# Tuning a nanobody against a Paenibacillus LytTR-type protein

The target was an HTH LytTR-type domain-containing protein from Paenibacillus.

Target sequence: MQLSVTRDVEGKSGFCSVSIDDIVFIEFDRILNRLYVHTIDNIYYTMGTLKYFVEGLNGCGYDFRLVDRNNAVHLLKIKRLDQKHKIAYFEEEISKKSKRCTIAYRNFDEVVTILEKLNQPVVIA

Starting nanobody, numbered sequentially along the chain: QVQLVESGGGLVQAGGSLRLSCAASGFDFDERSIAWYRQAPGKEREWVAAISYDGGYTKYADSVKGRFTISRDNAKNTVYLQMNSLKPEDTAVYYCYVDLPPDYWGQGTQVTVSA

A model of the two together, with the target as the first chain:
């Protein structure tokens, strides 16, 4: 499955496609009213609400979840959880350049439980 | 700790100019959009301008288009608001804002435009 997105905030670069399997999380920028579509190495842009995209993607058989007011995570892409700061990472070994997705403190334990039910191997640190 | 510290406000005559600064610390500034808001006495806080994380996209409220310019210097962790052709209606406390989550606001800087 593919999602139609742009490579810049204003869409001047034109539409391109990103594989949903490459998406690690979706972030809403409330200031600019834009959705940021994050892959491991890139960021792409679209418009809409996180709820709409989560429902639409999950209606296609994916597992996306709203984890705070600005973030929806692709559950099966999580590789590491920072328990102290409540951050999801999408690589087991992280660096300064690694993508990070914040999780609201009240939602963190639920995310851990869901990942266990999905049998997703996750480093919890 | 997240901090946003505005400066550069003051008293200016109508038609004049001011440049506001917002110094940021305690978060990854070059990964976040920043906005300016203002609040006049007895009114709700209103959005003025916004700038994307890399400075490549800017937005303005209709009331300030063509007069105000938002910019950023990511090496200095600072956002600017250049305000030209100021009017008495621009009199307000000006705030910078980031949405991490949670929301963070600066303390504000007063701008007063005399007739």
């Amino acid at each position: 499955m593919q999602l139609s997105v742009t490579r810049d905030v204003e869409g001047k670069s034109g539409f391109c496609s990103v594989s949903i399997d490459d998406i690690v999380f979706i972030e809403f920028d409330r200031i600019l009213n834009r959705l940021y579509v994050h892959t491991i190495d890139n960021i792409y842009y679209t418009m809409g609400t996180l709820k709409y995209f989560v429902e639409g993607l999950n209606g296609c058989g994916y597992d996306f979840r709203l984890v705070d007011r600005n973030n929806a995570v692709h559950l099966l892409k999580i590789k590491r959880l920072d328990q102290k700061h409540k951050i999801a990472y999408f690589e087991e070994e992280i660096s300064k350049k690694s993508k990070r997705c914040t999780i609201a403190y009240r939602n963190f334990d639920e995310v851990v439980t869901i990942l266990e039910k999905l049998n997703q191997p996750v480093v919890i640190a | 700790q997240v901090q946003l510290v505005e400066s550069g406000g003051g008293l200016v005559q109508a038609g004049g100019s001011l440049r506001l600064s917002c110094a940021a610390s305690g978060f990854d500034f070059d990964e976040r959009s920043i906005a300016w808001y203002r609040q006049a006495p007895g009114k709700e806080r209103e959005w003025v301008a916004a700038i994307s994380y890399d400075g490549g996209y800017t937005k303005y409220a209709d009331s300030v288009k063509g007069r105000f310019t938002i910019s950023r210097d990511n090496a200095k962790n600072t956002v600017y608001l250049q305000m030209n052709s100021l009017k008495p209606e621009d009199t307000a406390v000006y705030y910078c804002y980031v949405d991490l989550p949670p929301d963070y606001w600066g303390q504000g800087t007063q701008v007063t435009v005399s007739a």

All structures and binding effects described here were predicted by computer, and none was measured.

## 1. S33A

S33A, in the nanobody's CDR1, was predicted to impair binding severely. The serine had donated a hydrogen bond to target D29 while resting against target I31 and L32. The alanine mutant could not be placed reliably on the target, so its contacts were unknown, but the missing hydroxyl was the likely cause. The starting design remained the parent.

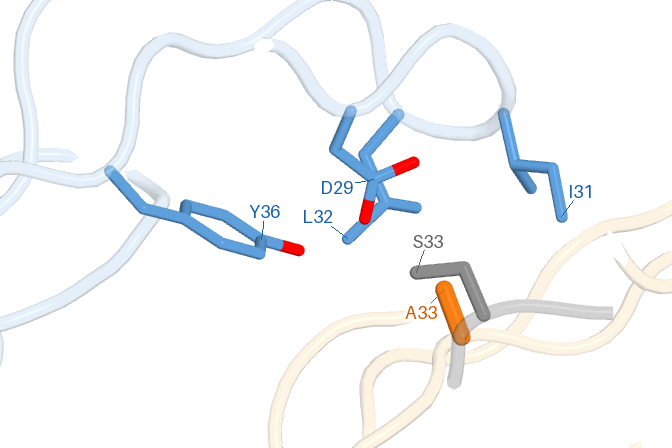
S33A beside target D29, I31, L32 and Y36, with the old side chain in gray, the new one in orange and target residues in blue. Only one of the repeated predictions is pictured each time, with dashes for its possible hydrogen bonds; a bond that most other predictions lack is treated as absent in the text.

## 2. V98S

The CDR3 mutation V98S underperformed in silico and was dropped. Valine and serine both only grazed target I31. Elsewhere, binder Y57 gained a hydrogen bond to target E10, and binder D99 gained one to the backbone of target R30. However, D99 also came close to target D29, and repulsion between the two acids may have outweighed those gains.

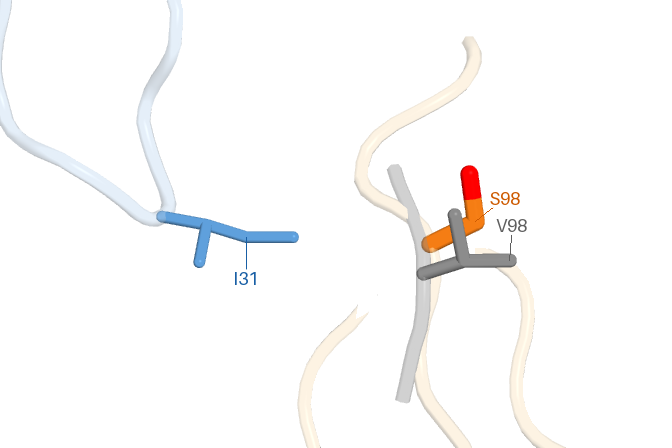
V98S near target I31.

## 3. D99E

Lengthening a CDR3 acid with D99E was expected to reduce affinity. Aspartate had formed salt bridges with target R30 and R69 and a hydrogen bond with target N70. Glutamate held on to R30 alone, and binder P101 lost touch with N70. With the charge unchanged, the extra methylene seemed to be the problem, and aspartate stayed.

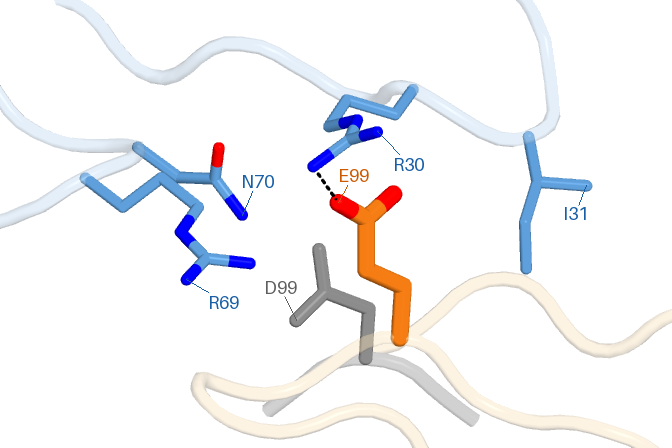
D99E among target R30, I31, R69 and N70.

## 4. D103N

D103N came out behind in the prediction. This CDR3 aspartate had also paired with target R30 and R69. Asparagine, similar in shape but neutral, managed only a hydrogen bond to R69, and binder P101 again slipped away from target N70. The arginines appeared to favor a full negative charge, and the parent was kept.

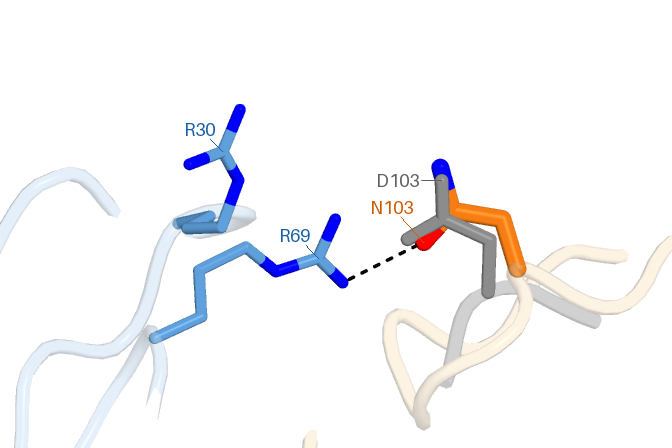
D103N with target R30 and R69.

## 5. D99L

With D99L, the mutant fell far behind in silico and had no dependable binding mode. Leucine could replace neither the salt bridges to target R30 and R69 nor the hydrogen bond to target N70. A greasy side chain was probably a poor match for so polar a site, and it was discarded.

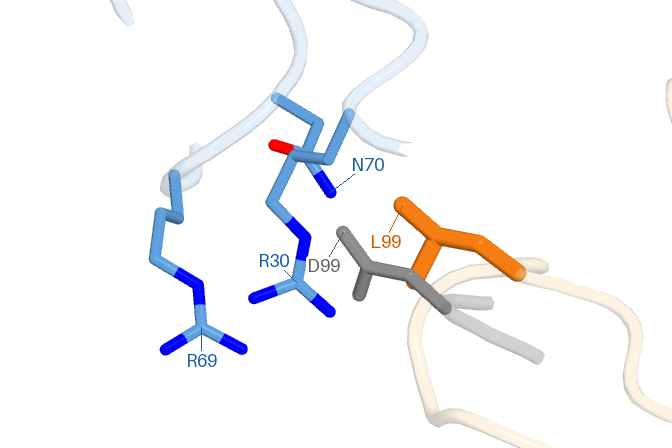
D99L with target R30, R69 and N70.

## 6. D103Y

D103Y was predicted to be very harmful and was set aside. The position of the nanobody on the target became uncertain. Like asparagine, tyrosine removed the charge that had attracted target R30 and R69, and its bulky ring may have made matters worse.

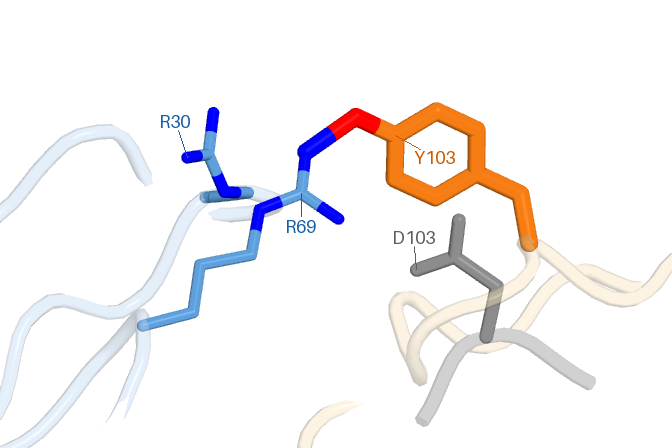
D103Y beside target R30 and R69.

## 7. D28H

In CDR1, D28H was predicted to improve binding. The aspartate had made little contact with target R100, despite their opposite charges. Histidine lay against that arginine and hydrogen-bonded to it, while binder E31 gained a salt bridge to the same residue. The ring plausibly supplied a surface for R100 to settle on, within reach of E31. This mutant became the parent.

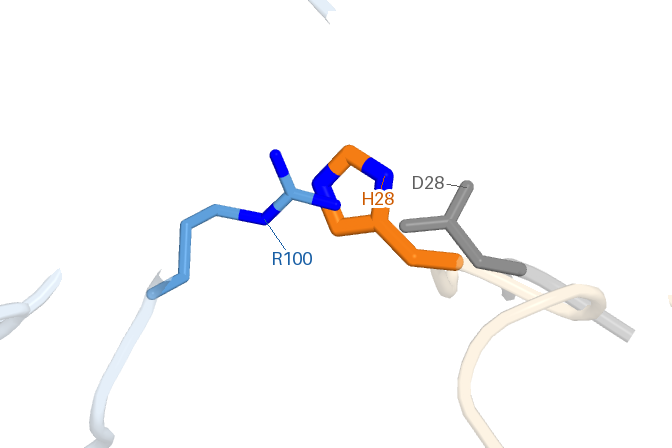
D28H next to target R100.

## 8. Y53F

Y53F, in CDR2, was predicted to be harmless, performing about as well as the parent. Phenylalanine gave up the hydrogen bond to target Y45 but still nestled against target Y36 and I43. That suggested the hydroxyl added little to what the ring provided. With no clear gain, tyrosine was retained.

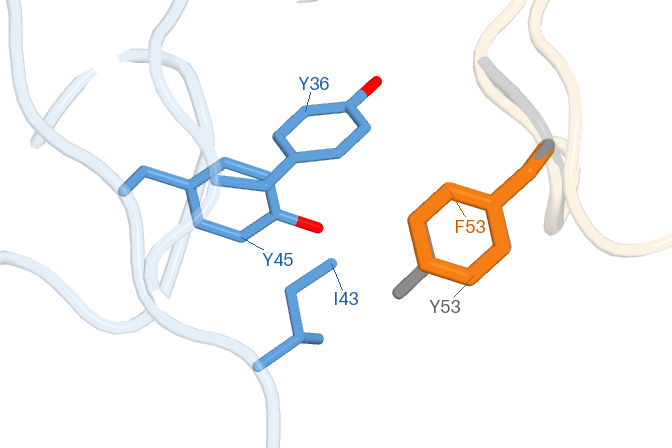
Y53F among target Y36, I43 and Y45.

## 9. Y97D

Y97D, at the base of CDR3, was expected to reduce affinity and was not kept. The tyrosine had covered target I31, which the short, charged aspartate hardly reached. Binder P101 also lost contact with target D68 and N70. Binder Y57 picked up a hydrogen bond to target E10, but this apparently could not offset the lost packing.

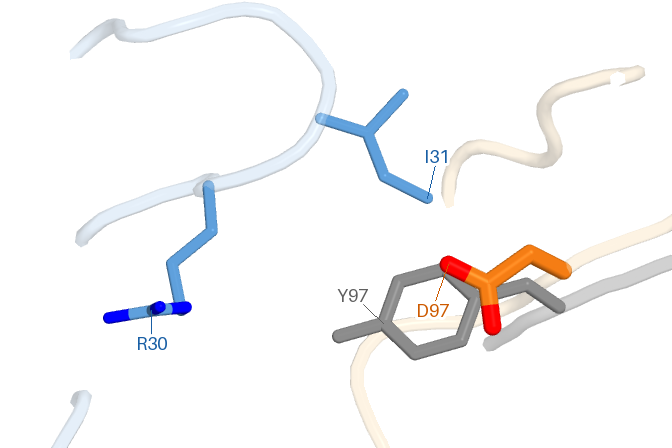
Y97D near target R30 and I31.

## 10. D99E

D99E, now in the parent carrying H28, underperformed in silico. This time glutamate preserved the salt bridges to target R30 and R69 and the hydrogen bond to target N70. The losses lay elsewhere: binder P101 pulled away from target D68 and R69, and binder Y53 from target Y36. Both glutamate mutants suggested that the longer side chain disturbed the surrounding fit, so D99 stayed.

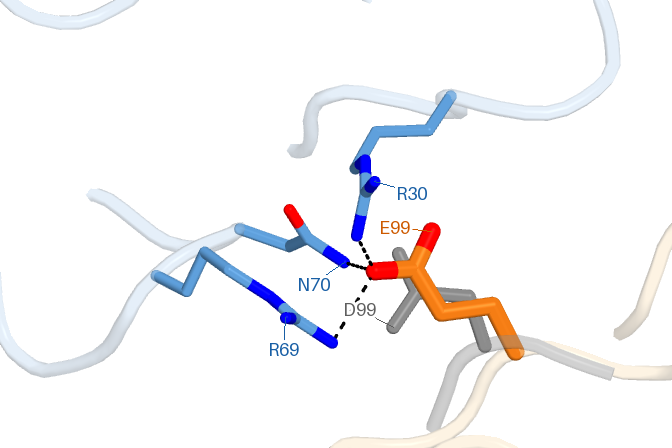
D99E with target R30, R69 and N70.

## 11. P101Q

The CDR3 mutation P101Q came out behind in the prediction. Proline had sat against target D68, R69 and N70. Glutamine kept those contacts and added hydrogen bonds to D68 and to the backbone of R69 and N70. The contacts did not explain the setback, though fixing a long, flexible side chain in place can be costly. The parent was unchanged.

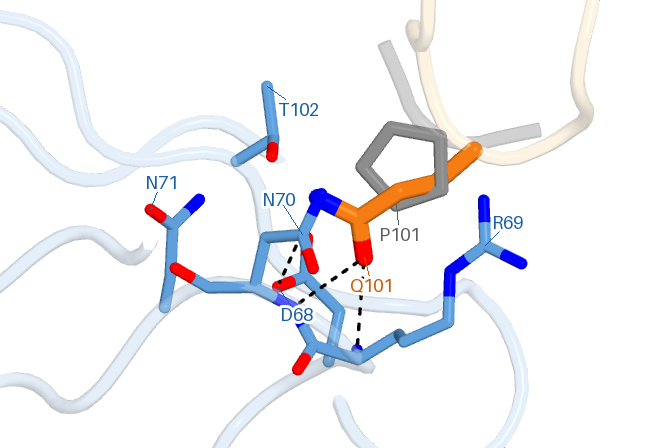
P101Q beside target D68, R69, N70, N71 and T102.

## 12. E31Q

Neutralizing a CDR1 acid with E31Q was predicted to impair binding. Glutamine still touched target R100 but could not form glutamate's salt bridge. Binder Y53 also lost its hydrogen bond to target Y45, while binder Y57 gained one to target E10. Since Y53F had shown the Y45 bond to be dispensable, the missing charge was the likelier cause. E31 was retained.

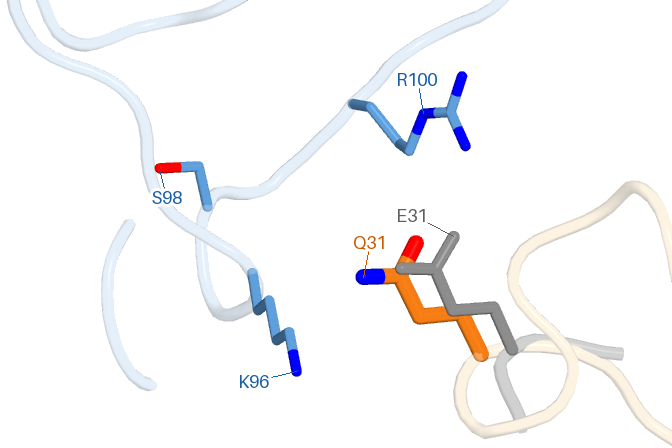
E31Q near target K96, S98 and R100.

## 13. S33H

S33H was expected to reduce affinity sharply, and no trustworthy complex emerged. Histidine can form hydrogen bonds, but its ring was probably too large for serine's place between target D29, I31 and L32. Together with S33A, this pointed to a need for both small size and a hydrogen-bond donor. Serine stayed.

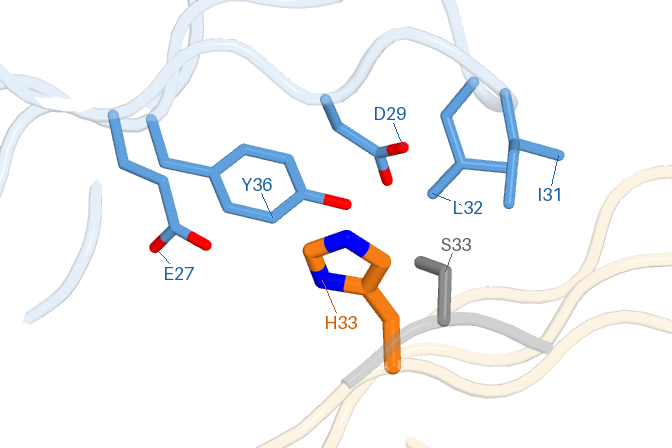
S33H among target E27, D29, I31, L32 and Y36.

## 14. P102E

P102E, in CDR3, outperformed the parent in silico. Glutamate, like proline, only brushed target R69 and formed no salt bridge. The new contact came from its neighbor, binder P101, whose backbone now hydrogen-bonded to R69. Removing a rigid proline may have let the loop adjust, and added negative charge may have suited the nearby arginines. E102 joined H28 in the parent.

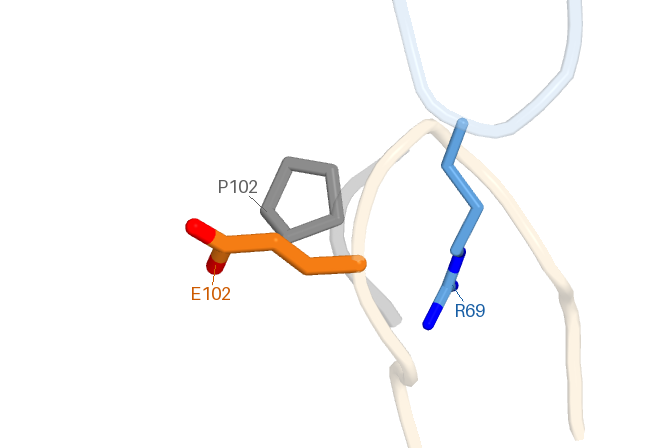
P102E near target R69.

## 15. A35L

The prediction put A35L far behind, with no well-defined placement on the target. This alanine at the end of CDR1 had fitted against target I31. Leucine is also hydrophobic but much larger, so it probably crowded the space that I31 occupied. The mutation was dropped.

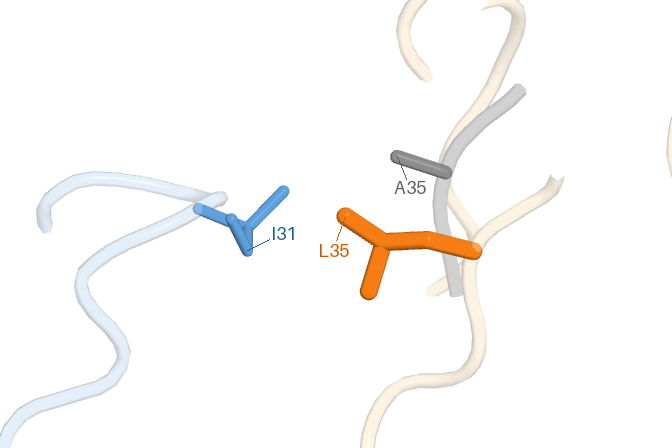
A35L beside target I31.

## 16. Y97I

Y97I was predicted to impair binding greatly and was discarded. Isoleucine, like aspartate before it, scarcely met target I31. Binder D99 gained contact with I31 and a hydrogen bond to the backbone of target R30, without rescuing the mutant. Hydrophobicity alone seemed insufficient here, and tyrosine's long, flat side chain was probably what allowed it to reach I31.

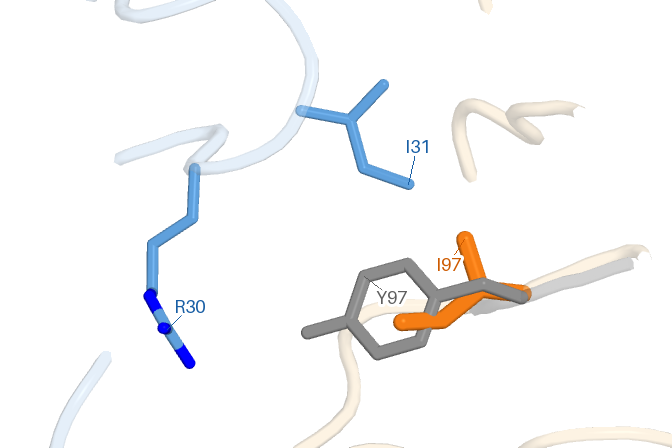
Y97I near target R30 and I31.

## 17. P101N

P101N was predicted to be helpful. Asparagine preserved proline's backbone hydrogen bond to target R69, added packing against target D68 and R69, and hydrogen-bonded to target T102 and the backbone of target R69 and N70.

Glutamine had made some of the same bonds yet fallen behind, so the shorter amide may have fitted better. It had been tried before E102 was present, however, so length was not the only difference. N101 was carried into the parent.

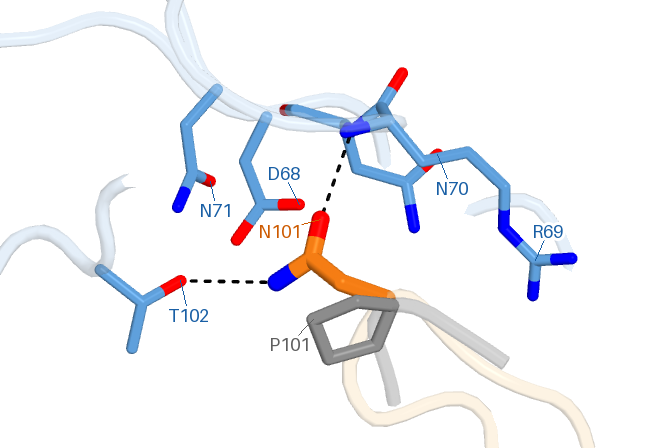
P101N beside target D68, R69, N70, N71 and T102.

## 18. D99N

D99N underperformed badly in silico and was not adopted. Asparagine kept the hydrogen bond to target N70 and touched target R30, but the salt bridges to R30 and R69 disappeared. Binder Y97 also lost a hydrogen bond to R30, and binder D103 its salt bridge there. Because the side chain's shape hardly changed, the charge on D99 appeared to hold this network together.

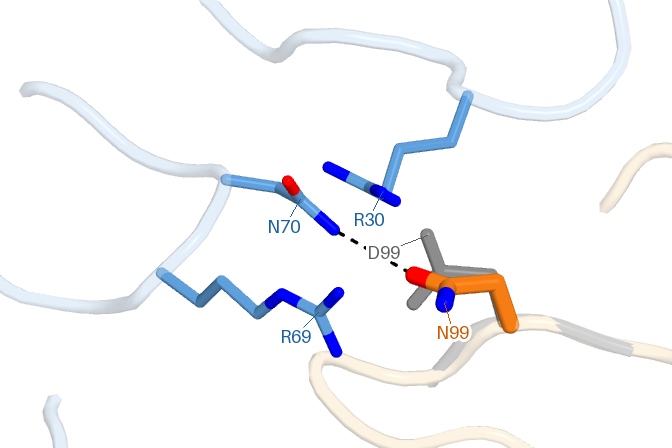
D99N with target R30, R69 and N70.

## What this target wants from a binder

The best design combined D28H, P101N and P102E, and it came out far ahead of the starting nanobody in the prediction, with a confidently modelled interface.

Final sequence: QVQLVESGGGLVQAGGSLRLSCAASGFHFDERSIAWYRQAPGKEREWVAAISYDGGYTKYADSVKGRFTISRDNAKNTVYLQMNSLKPEDTAVYYCYVDLNEDYWGQGTQVTVSA

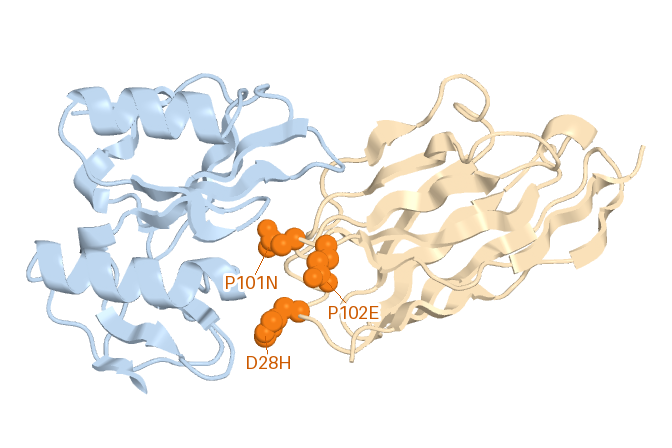
The final complex, with the target in pale blue, the binder in pale orange and side chains that differ from the start as orange spheres.

Above all, the predictions favored short acids facing target R30 and R69. Binder D99 and D103 each bridged both arginines, and D99 also bonded to target N70. Neutral replacements were unfavorable at both positions, as was the longer glutamate at 99.

Around target I31, size seemed decisive. The models preferred a small, hydrogen-bonding serine at binder position 33 to meet target D29, a small alanine at 35 and a tyrosine at 97. They disfavored extra bulk at 33 or 35, and shorter, nonaromatic side chains at 97. Valine also did better than serine at 98, despite little direct contact.

Target R100 was best served by binder H28 together with a negative charge at 31. Along target D68 to N70, the predictions favored asparagine at binder position 101, followed by glutamate in place of proline. Glutamine at 101 was a reminder that more hydrogen bonds need not mean better predicted binding.

At binder position 53, either aromatic ring tried suited target Y36 and I43, with the hydroxyl optional. Binder R32 paired with target E27, and binder Y57 lay against target V9, E10 and L32, but neither was mutated, so their importance remained untested.